Design review: a minibinder against Dysgonomonas N-acetylglutamate synthase

The target is a GNAT-family N-acetylglutamate synthase from Dysgonomonas, and the sequence used here may represent one domain of the protein.

Target sequence: MKVLKYNKTYKDQVLELLNLNTPEYFAPEERDDLIYYLNNFTDNYFVIEDEENTILLGCGGYNITDDLRTARISWDIIHPVAQRKGVGSLLTNYRLNEIIKISTVEIVSVRTSQLVYPFYERFGLELREVVPDFWAKGFDMYRLDCKVTDLRIKIK

Starting binder, 65 residues: RNRVERKGSKDPDVDRFVFFEFMGGVILLRIFYKDGTWELLDPSDPRYQEFYDELSPEDIEELYR

Predicted structure:
Amino acid sequence: MKVLKYNKTYKDQVLELLNLNTPEYFAPEERDDLIYYLNNFTDNYFVIEDEENTILLGCGGYNITDDLRTARISWDIIHPVAQRKGVGSLLTNYRLNEIIKISTVEIVSVRTSQLVYPFYERFGLELREVVPDFWAKGFDMYRLDCKVTDLRIKIK
Amino acid sequence: RNRVERKGSKDPDVDRFVFFEFMGGVILLRIFYKDGTWELLDPSDPRYQEFYDELSPEDIEELYR
């Protein structure tokens, strides 16, 4: 397994990853949100293929805020068959290793869900805010962040 | 914060609409119609401002808080 840069040939497969995680982890209306993201914000978006290069096991990226001080972890979606195979950790460590080299970035942040947020705590991010029904009815937003200097990452 | 929802609209086909901060400061609009469909608009859609004009000053404070 290795991390690859997203390009438009992956779009349908990324949307299928979302479909496979809907409605358990994502609301149906978030499909339009992902399409908007994929059309506009993929400068730092990545995918992981299986060993045979036949399916995507996961995807996710990061985006730097306009003031250049915060990196937001963006649109992490893991294939259900791969959720216990370390795909999320590989992708997160890869991105955090890139982010720590960006001299203007002071904070790493993520908006996620009540089901997923403990995963990000393992990297040093701390829960700061919960907003009920933010994504859709029944889909609460959990915002986690920390200083880059407080990250717990495996150096590559 | 960074999200407001209004039930109903001047458009009788609309059940509710939601403005929310998407990322990087972009505020998107999701419209839920009474027939169970929805759509997503960004500020470039001419209808976006019409829905924005239905927000109260309190709604705007909440959205940008």

The target site has a helical side, where the acidic Glu29, Asp32 and Asp33 lie alongside Pro28 and the aromatic Tyr36, Tyr37 and Phe41. Its strands supply Asn63, Arg72, Ser74, Arg111 and Glu129, and its loops add Trp75 and the stretch from Pro132 to Ala136. The binder meets this surface with four strands and their adjoining loops.

All structures and outcomes here come from computational prediction, and none has been confirmed by experiment. Each step mutates the working design, meaning the best one so far, and is judged against it. Mutations always refer to the binder.

Step 1. N2I+F20L greatly reduces predicted binding. Binder Asn2, in the N-terminal loop, only grazes target Arg111 and Phe134, and binder Phe20, on strand 2, only grazes target Asp33. With an amide and an aromatic ring both replaced by aliphatic groups, the model cannot place the binder with confidence. Such light contacts do not explain the loss, and this step alone cannot assign it to either mutation. The starting binder remains the working design.

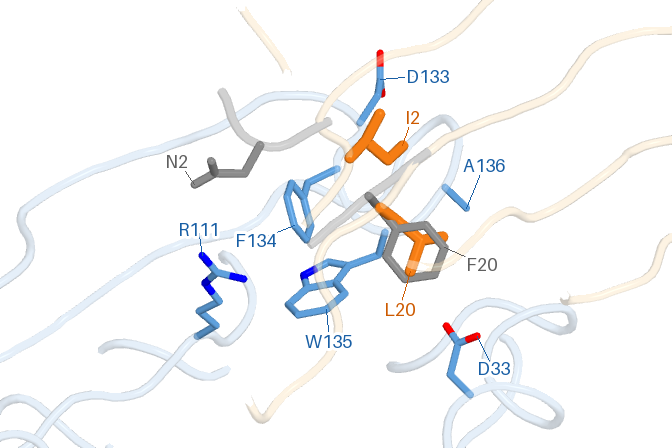
N2I+F20L is laid onto the earlier pose near target Asp33, Arg111 and Phe134, with old side chains in gray, new ones in orange and target residues in blue. Throughout, dashed lines are the polar contacts of just the one model drawn; some don't hold up in repeat predictions, and the text doesn't count them.

Step 2. L40M makes the design far less likely to bind, by the model. Binder Leu40, on strand 4, rests against Asp32 on the target's helical side, and the methionine variant has no reliable docking position. Methionine is also hydrophobic, but it is longer, unbranched and more flexible. The position may therefore depend on leucine's shape as well as its nonpolar character.

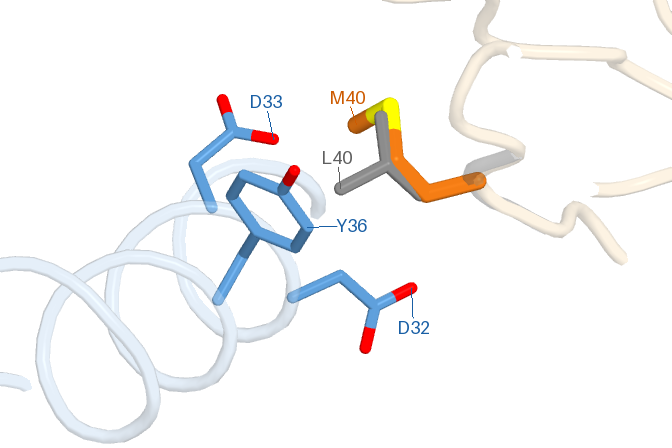
L40M is overlaid on the earlier pose beside target Asp32, Asp33 and Tyr36.

Step 3. With F20N, the modelled interface deteriorates sharply. A small polar amide replaces the binder ring that brushes target Asp33, and no dependable complex is predicted. That contact seems too slight to account for the result. The ring may instead support the binder's own structure or cover surface that asparagine cannot.

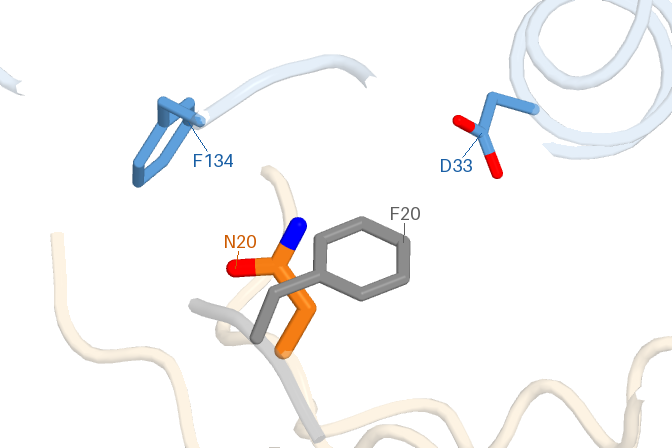
F20N is shown with target Asp33 and Phe134.

Step 4. L28K reduces predicted binding by a wide margin. Binder Leu28, on strand 3, lies against the ring of target Tyr36, whereas the lysine variant cannot be docked with any certainty. Lysine might seem a natural partner for nearby target Asp33, but a long, charged side chain is probably a poor substitute for a compact, neutral one against an aromatic ring.

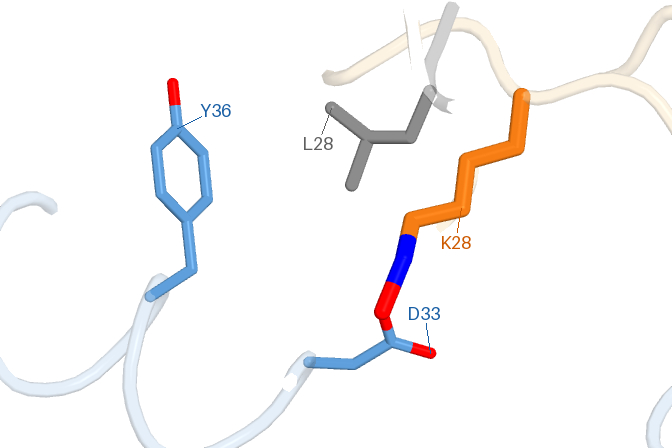
L28K is shown next to target Asp33 and Tyr36.

Step 5. After D42N, the design is much less likely to bind in the model. Binder Asp42, in the loop after strand 4, both touches target Tyr36 and hydrogen-bonds to it. Asparagine keeps nearly the same shape but removes the charge, and the binder's placement becomes uncertain. A carboxylate is a better acceptor for a tyrosine hydroxyl than an amide is, which may contribute, although the charge could also matter within the binder.

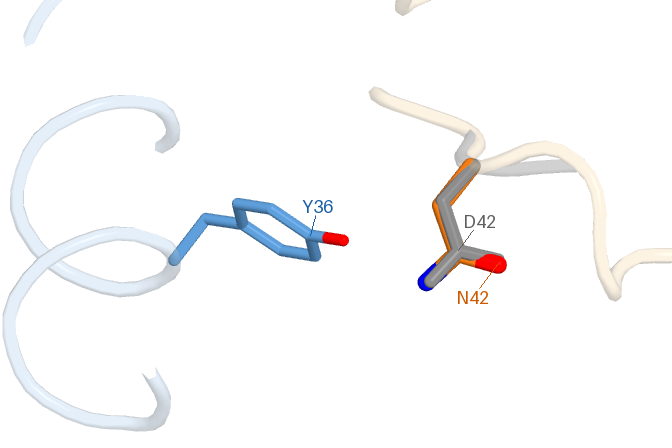
D42N is superimposed on the earlier pose at target Tyr36.

Step 6. F20M brings a large reduction in predicted binding. Where binder Phe20 skims target Asp33, methionine preserves hydrophobicity and much of the bulk, yet it gives no trustworthy pose. Taken with the asparagine result, this suggests that the flat, rigid ring matters, for reasons its slight target contact does not reveal.

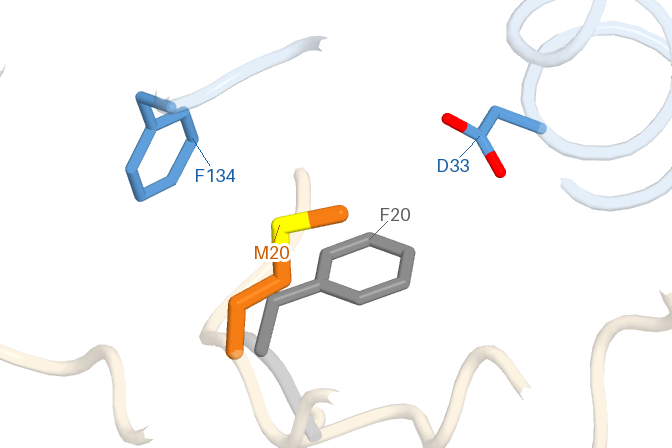
F20M is drawn with target Asp33 and Phe134.

Step 7. L40I causes the modelled interface to deteriorate severely. The contact between binder Leu40 and target Asp32 gives way to a complex that the model cannot settle. Isoleucine has the same atoms as leucine but branches closer to the backbone, so this outcome, like that of methionine, points to a requirement for a particular shape.

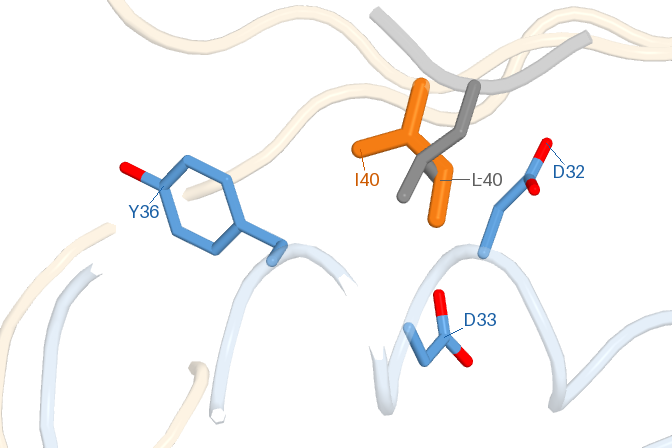
L40I is shown against target Asp32, Asp33 and Tyr36.

Step 8. Under F22V, predicted binding is strongly reduced. Binder Phe22, on strand 2, nestles among target Asp33, Tyr36, Tyr37 and Phe41. The valine variant has no credible bound arrangement. A short, branched hydrophobic group may give up the ring's reach into this aromatic patch while offering nothing in exchange.

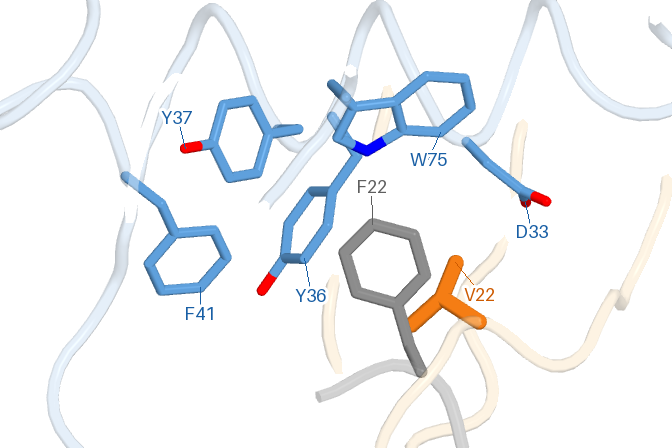
F22V is shown among target Asp33, Tyr36, Tyr37, Phe41 and Trp75.

Step 9. F22N improves predicted binding. In place of the ring's close fit against the target's helical side, binder Asn22 makes only glancing contact with target Asp33, Tyr36, Phe41, Arg72 and Arg111. Its neighbours shift: binder Phe20 now presses on target Asp33, and binder Met23 leaves target Phe41 and Asn63 for Ser74 and Trp75. Binder Arg1 loses its salt bridge to target Glu129. Since valine is also small, shrinking the side chain cannot be the whole explanation. Asparagine may better suit the local backbone or the nearby charged groups, letting the strand settle differently. This becomes the working design.

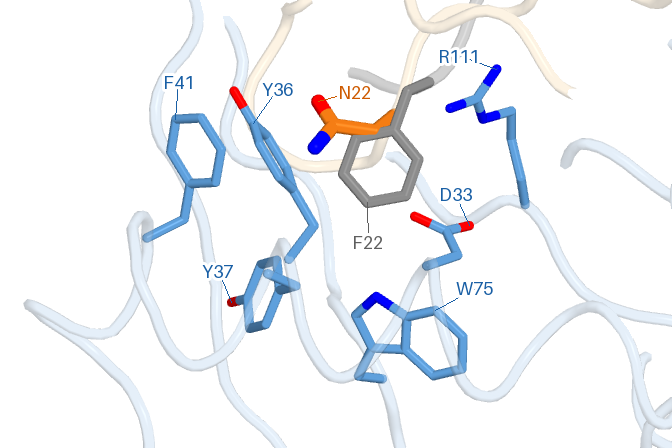
F22N is shown with target Asp33, Tyr36, Tyr37, Phe41, Trp75 and Arg111.

Step 10. W38E leaves the design far less likely to bind, by the model. Binder Trp38, on strand 4, covers target Pro28 and Glu29, and with glutamate there the predicted docking is unreliable. The mutation removes a broad ring, a good partner for proline, and puts a negative charge near target Glu29 and Asp32. Lost surface and repulsion are both plausible causes.

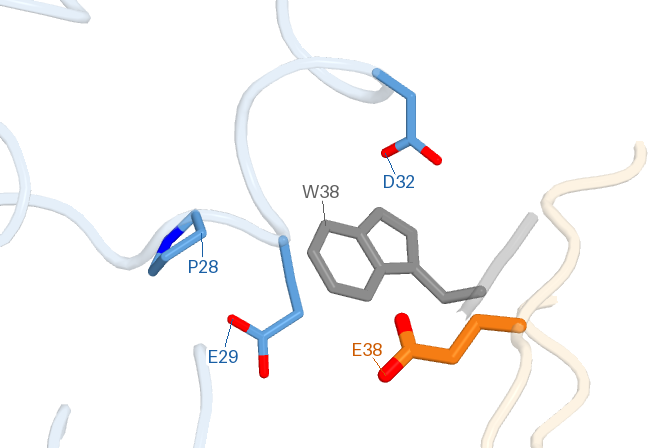
W38E is shown facing target Pro28, Glu29 and Asp32.

Step 11. With E21M+F32Y, the modelled interface improves. On strand 2, binder Met21 gives up the glutamate's salt bridge to target Arg72 but retains the backbone hydrogen bond to target Arg111. On strand 3, binder Tyr32 keeps the ring contact with target Glu29 and adds a hydrogen bond to it, as suits a hydroxyl beside a carboxylate. The backbones of binder Asn22 and Met23 gain hydrogen bonds to target Arg111 and Arg72, respectively, and binder Arg1 comes against target Glu129. Meanwhile, binder Arg30 loses a hydrogen bond to the target's Glu29 backbone and a salt bridge to its Asp32, and binder Asp42 loses its hydrogen bond to target Tyr36. Neither mutation is tested alone, so the gain belongs to the pair, and both are carried forward.

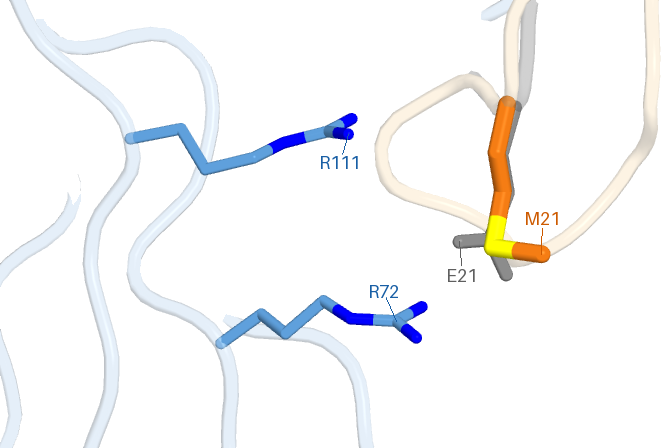
E21M is shown beside target Arg72 and Arg111.

Step 12. L40A reduces predicted binding substantially. Binder Ala40 hardly reaches target Asp32, against which leucine sits firmly. New contacts appear elsewhere, with binder Phe20, Met23 and Val26 meeting target Phe134, Trp135 and Tyr36, respectively, but they do not compensate. A methyl group probably fills too little of the space that leucine occupies.

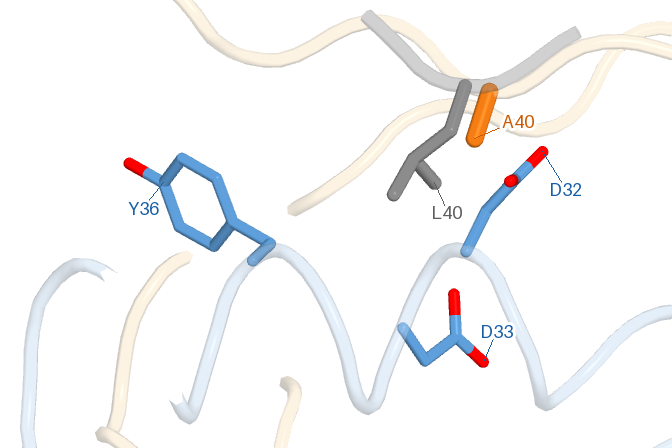
L40A is shown near target Asp32, Asp33 and Tyr36.

Step 13. L28T leaves predicted binding essentially unchanged. Binder Thr28 lies against target Tyr36 as leucine does. Binder Asp42 recovers its hydrogen bond to that tyrosine, while binder Met23 gains contact with target Trp135 but loses Ser74 and its backbone hydrogen bond to Arg72. Set beside the lysine result on the starting binder, this suggests that position 28 accepts some polarity if the side chain stays compact and neutral. The working design keeps Leu28.

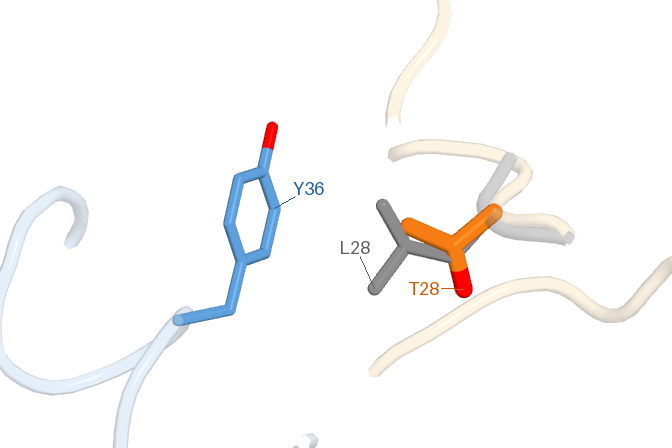
L28T is shown against target Tyr36.

Step 14. M23T makes the design more likely to bind, by the model. Binder Met23, in the loop between strands 2 and 3, lies against target Tyr37, Arg72, Ser74 and Trp75. Threonine gives up the side-chain contacts with Arg72 and Trp75, but it stays against Tyr37 and Ser74, preserves the backbone hydrogen bond to Arg72 and adds a hydrogen bond to Ser74. A short side chain with both a methyl and a hydroxyl appears to suit this partly aromatic, partly polar spot better than a long, flexible one. Thr23 joins the working design.

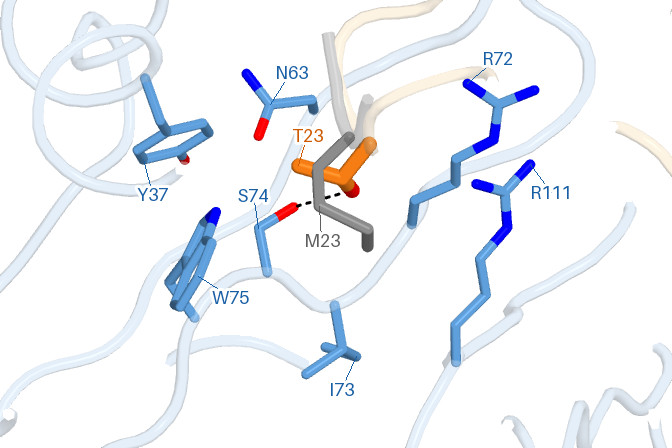
M23T is shown among target Tyr37, Asn63, Arg72, Ser74, Trp75 and Arg111.

Step 15. With G25L, predicted binding is reduced. Binder Gly25, on strand 3, makes only faint contact with target Arg72, whereas leucine reaches target Phe41 and Asn63. At the same time, binder Thr23 loses its backbone hydrogen bond to target Arg72 and both its hydrogen bond and its close fit with Ser74. The added bulk, or the loss of glycine's backbone freedom, seems to displace the adjacent loop, costing more than the new hydrophobic contact returns. Gly25 stays.

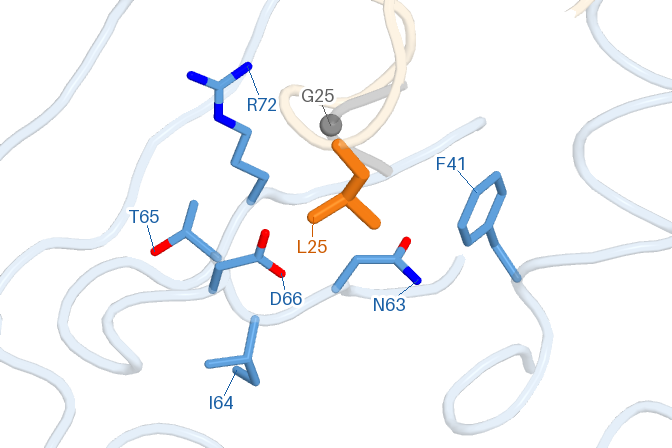
G25L is shown with target Phe41, Asn63, Thr65 and Arg72.

Step 16. The mutation R3L makes the modelled interface deteriorate greatly. Binder Arg3, on strand 1, lies along target Asp133 and Phe134 and hydrogen-bonds to their backbone. Leucine keeps only the contact with Phe134, since its side chain cannot donate hydrogen bonds. Binder Thr23 also loses its contact with target Tyr37 and its hydrogen bond to Ser74, suggesting that the arginine helps position the binder beyond its own patch.

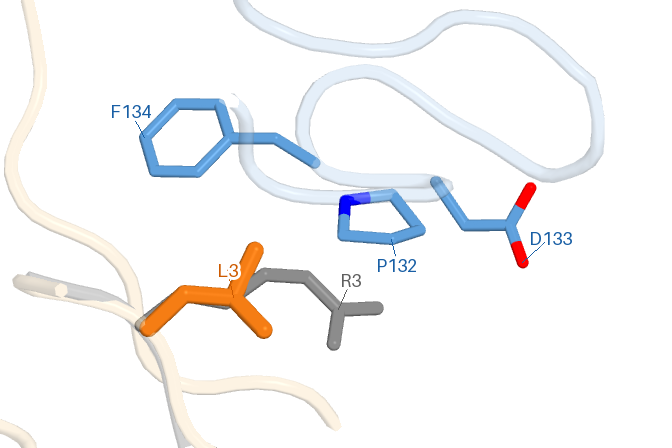
R3L is shown beside target Pro132, Asp133 and Phe134.

Step 17. N2I by itself makes binding far less likely in the model. Binder Asn2 has only marginal contact with target Arg111 and Phe134, yet the isoleucine variant cannot be positioned reliably. The contacts do not explain this, though a branched hydrophobic residue might disturb the segment that presents binder Arg3. The result shows that N2I is harmful alone in this background, leaving the effect of F20L in step 1 unresolved.

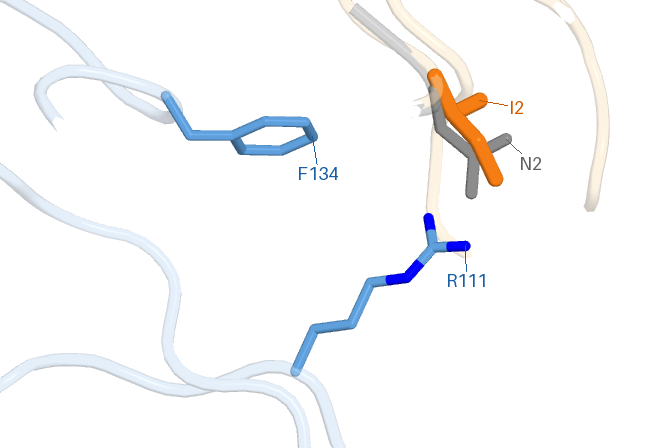
N2I is shown near target Arg111 and Phe134.

Step 18. For W38Y, predicted binding is about the same. Binder Tyr38 maintains the tryptophan's contact with target Glu29 but no longer covers Pro28. Given the loss with glutamate, a neutral aromatic side chain seems to matter more here than the full reach of the indole. The working design retains Trp38.

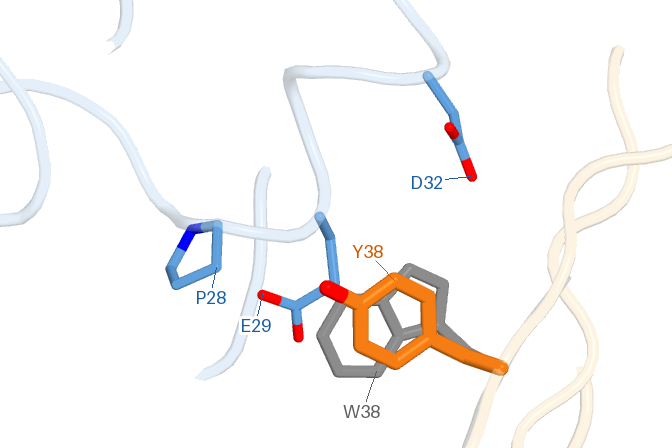
W38Y is shown with target Pro28, Glu29 and Asp32.

Step 19. L40A, now on the design containing Thr23, again greatly reduces predicted binding. This time binder Ala40 still rests against target Asp32, as leucine does, so a lost contact does not explain the outcome. Together with the methionine and isoleucine results, this suggests that leucine's volume and shape matter, perhaps in supporting the binder's own strands.

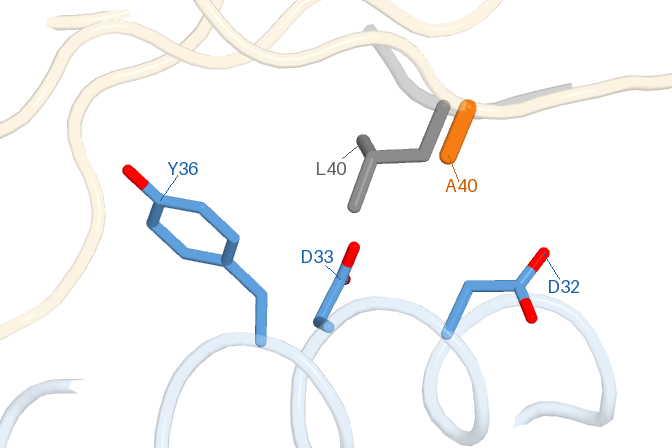
L40A is drawn alongside target Asp32, Asp33 and Tyr36.

The best design overall comes from step 14 and carries E21M+F22N+M23T+F32Y. Its predicted binding is greatly improved over the start, and its interface is modelled with confidence.

Final binder: RNRVERKGSKDPDVDRFVFFMNTGGVILLRIYYKDGTWELLDPSDPRYQEFYDELSPEDIEELYR

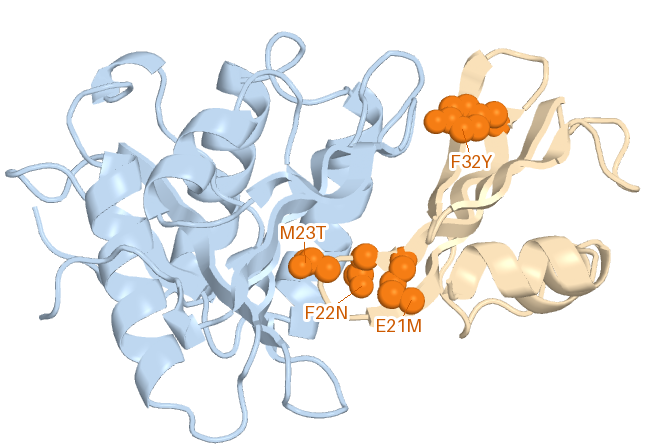
The whole final complex is shown with the target in pale blue, the binder in pale orange and the side chains that differ from the start as orange spheres.

On the target's helical side, the predictions favor an aromatic residue, tryptophan or tyrosine, at binder position 38 over target Glu29, and specifically leucine at 40 against target Asp32. Target Tyr36 is best met by a compact, neutral residue at 28, leucine or threonine, and by Asp42, whose hydrogen bond is present in the final model. Binder Tyr32 hydrogen-bonds to target Glu29, although its benefit is established only together with Met21. Binder Arg30 forms a salt bridge with target Asp33 and binder Val26 touches target Phe41, but neither is tested by mutation.

Toward the target's strands and loops, the predictions favor Asn22, Thr23 and Gly25, with Thr23 hydrogen-bonding to target Ser74 and the backbones of binder residues 21 and 23 engaging target Arg111 and Arg72. They also favor keeping Phe20, which ends up against target Asp33 and Phe134, and Arg3, which binds the backbone of target Asp133 and Phe134 in the model. Binder Arg1, also untested, pairs with target Glu129.

The predictions argue against lysine at binder position 28, glutamate at 38, asparagine at 42 and non-aromatic replacements at 20, and against isoleucine at 2, leucine at 3 or 25, and valine at 22. Even conservative substitutions at 40 fare poorly. Across this site, the model tends to favor close shape matching and well-placed hydrogen bonds over added hydrophobic surface.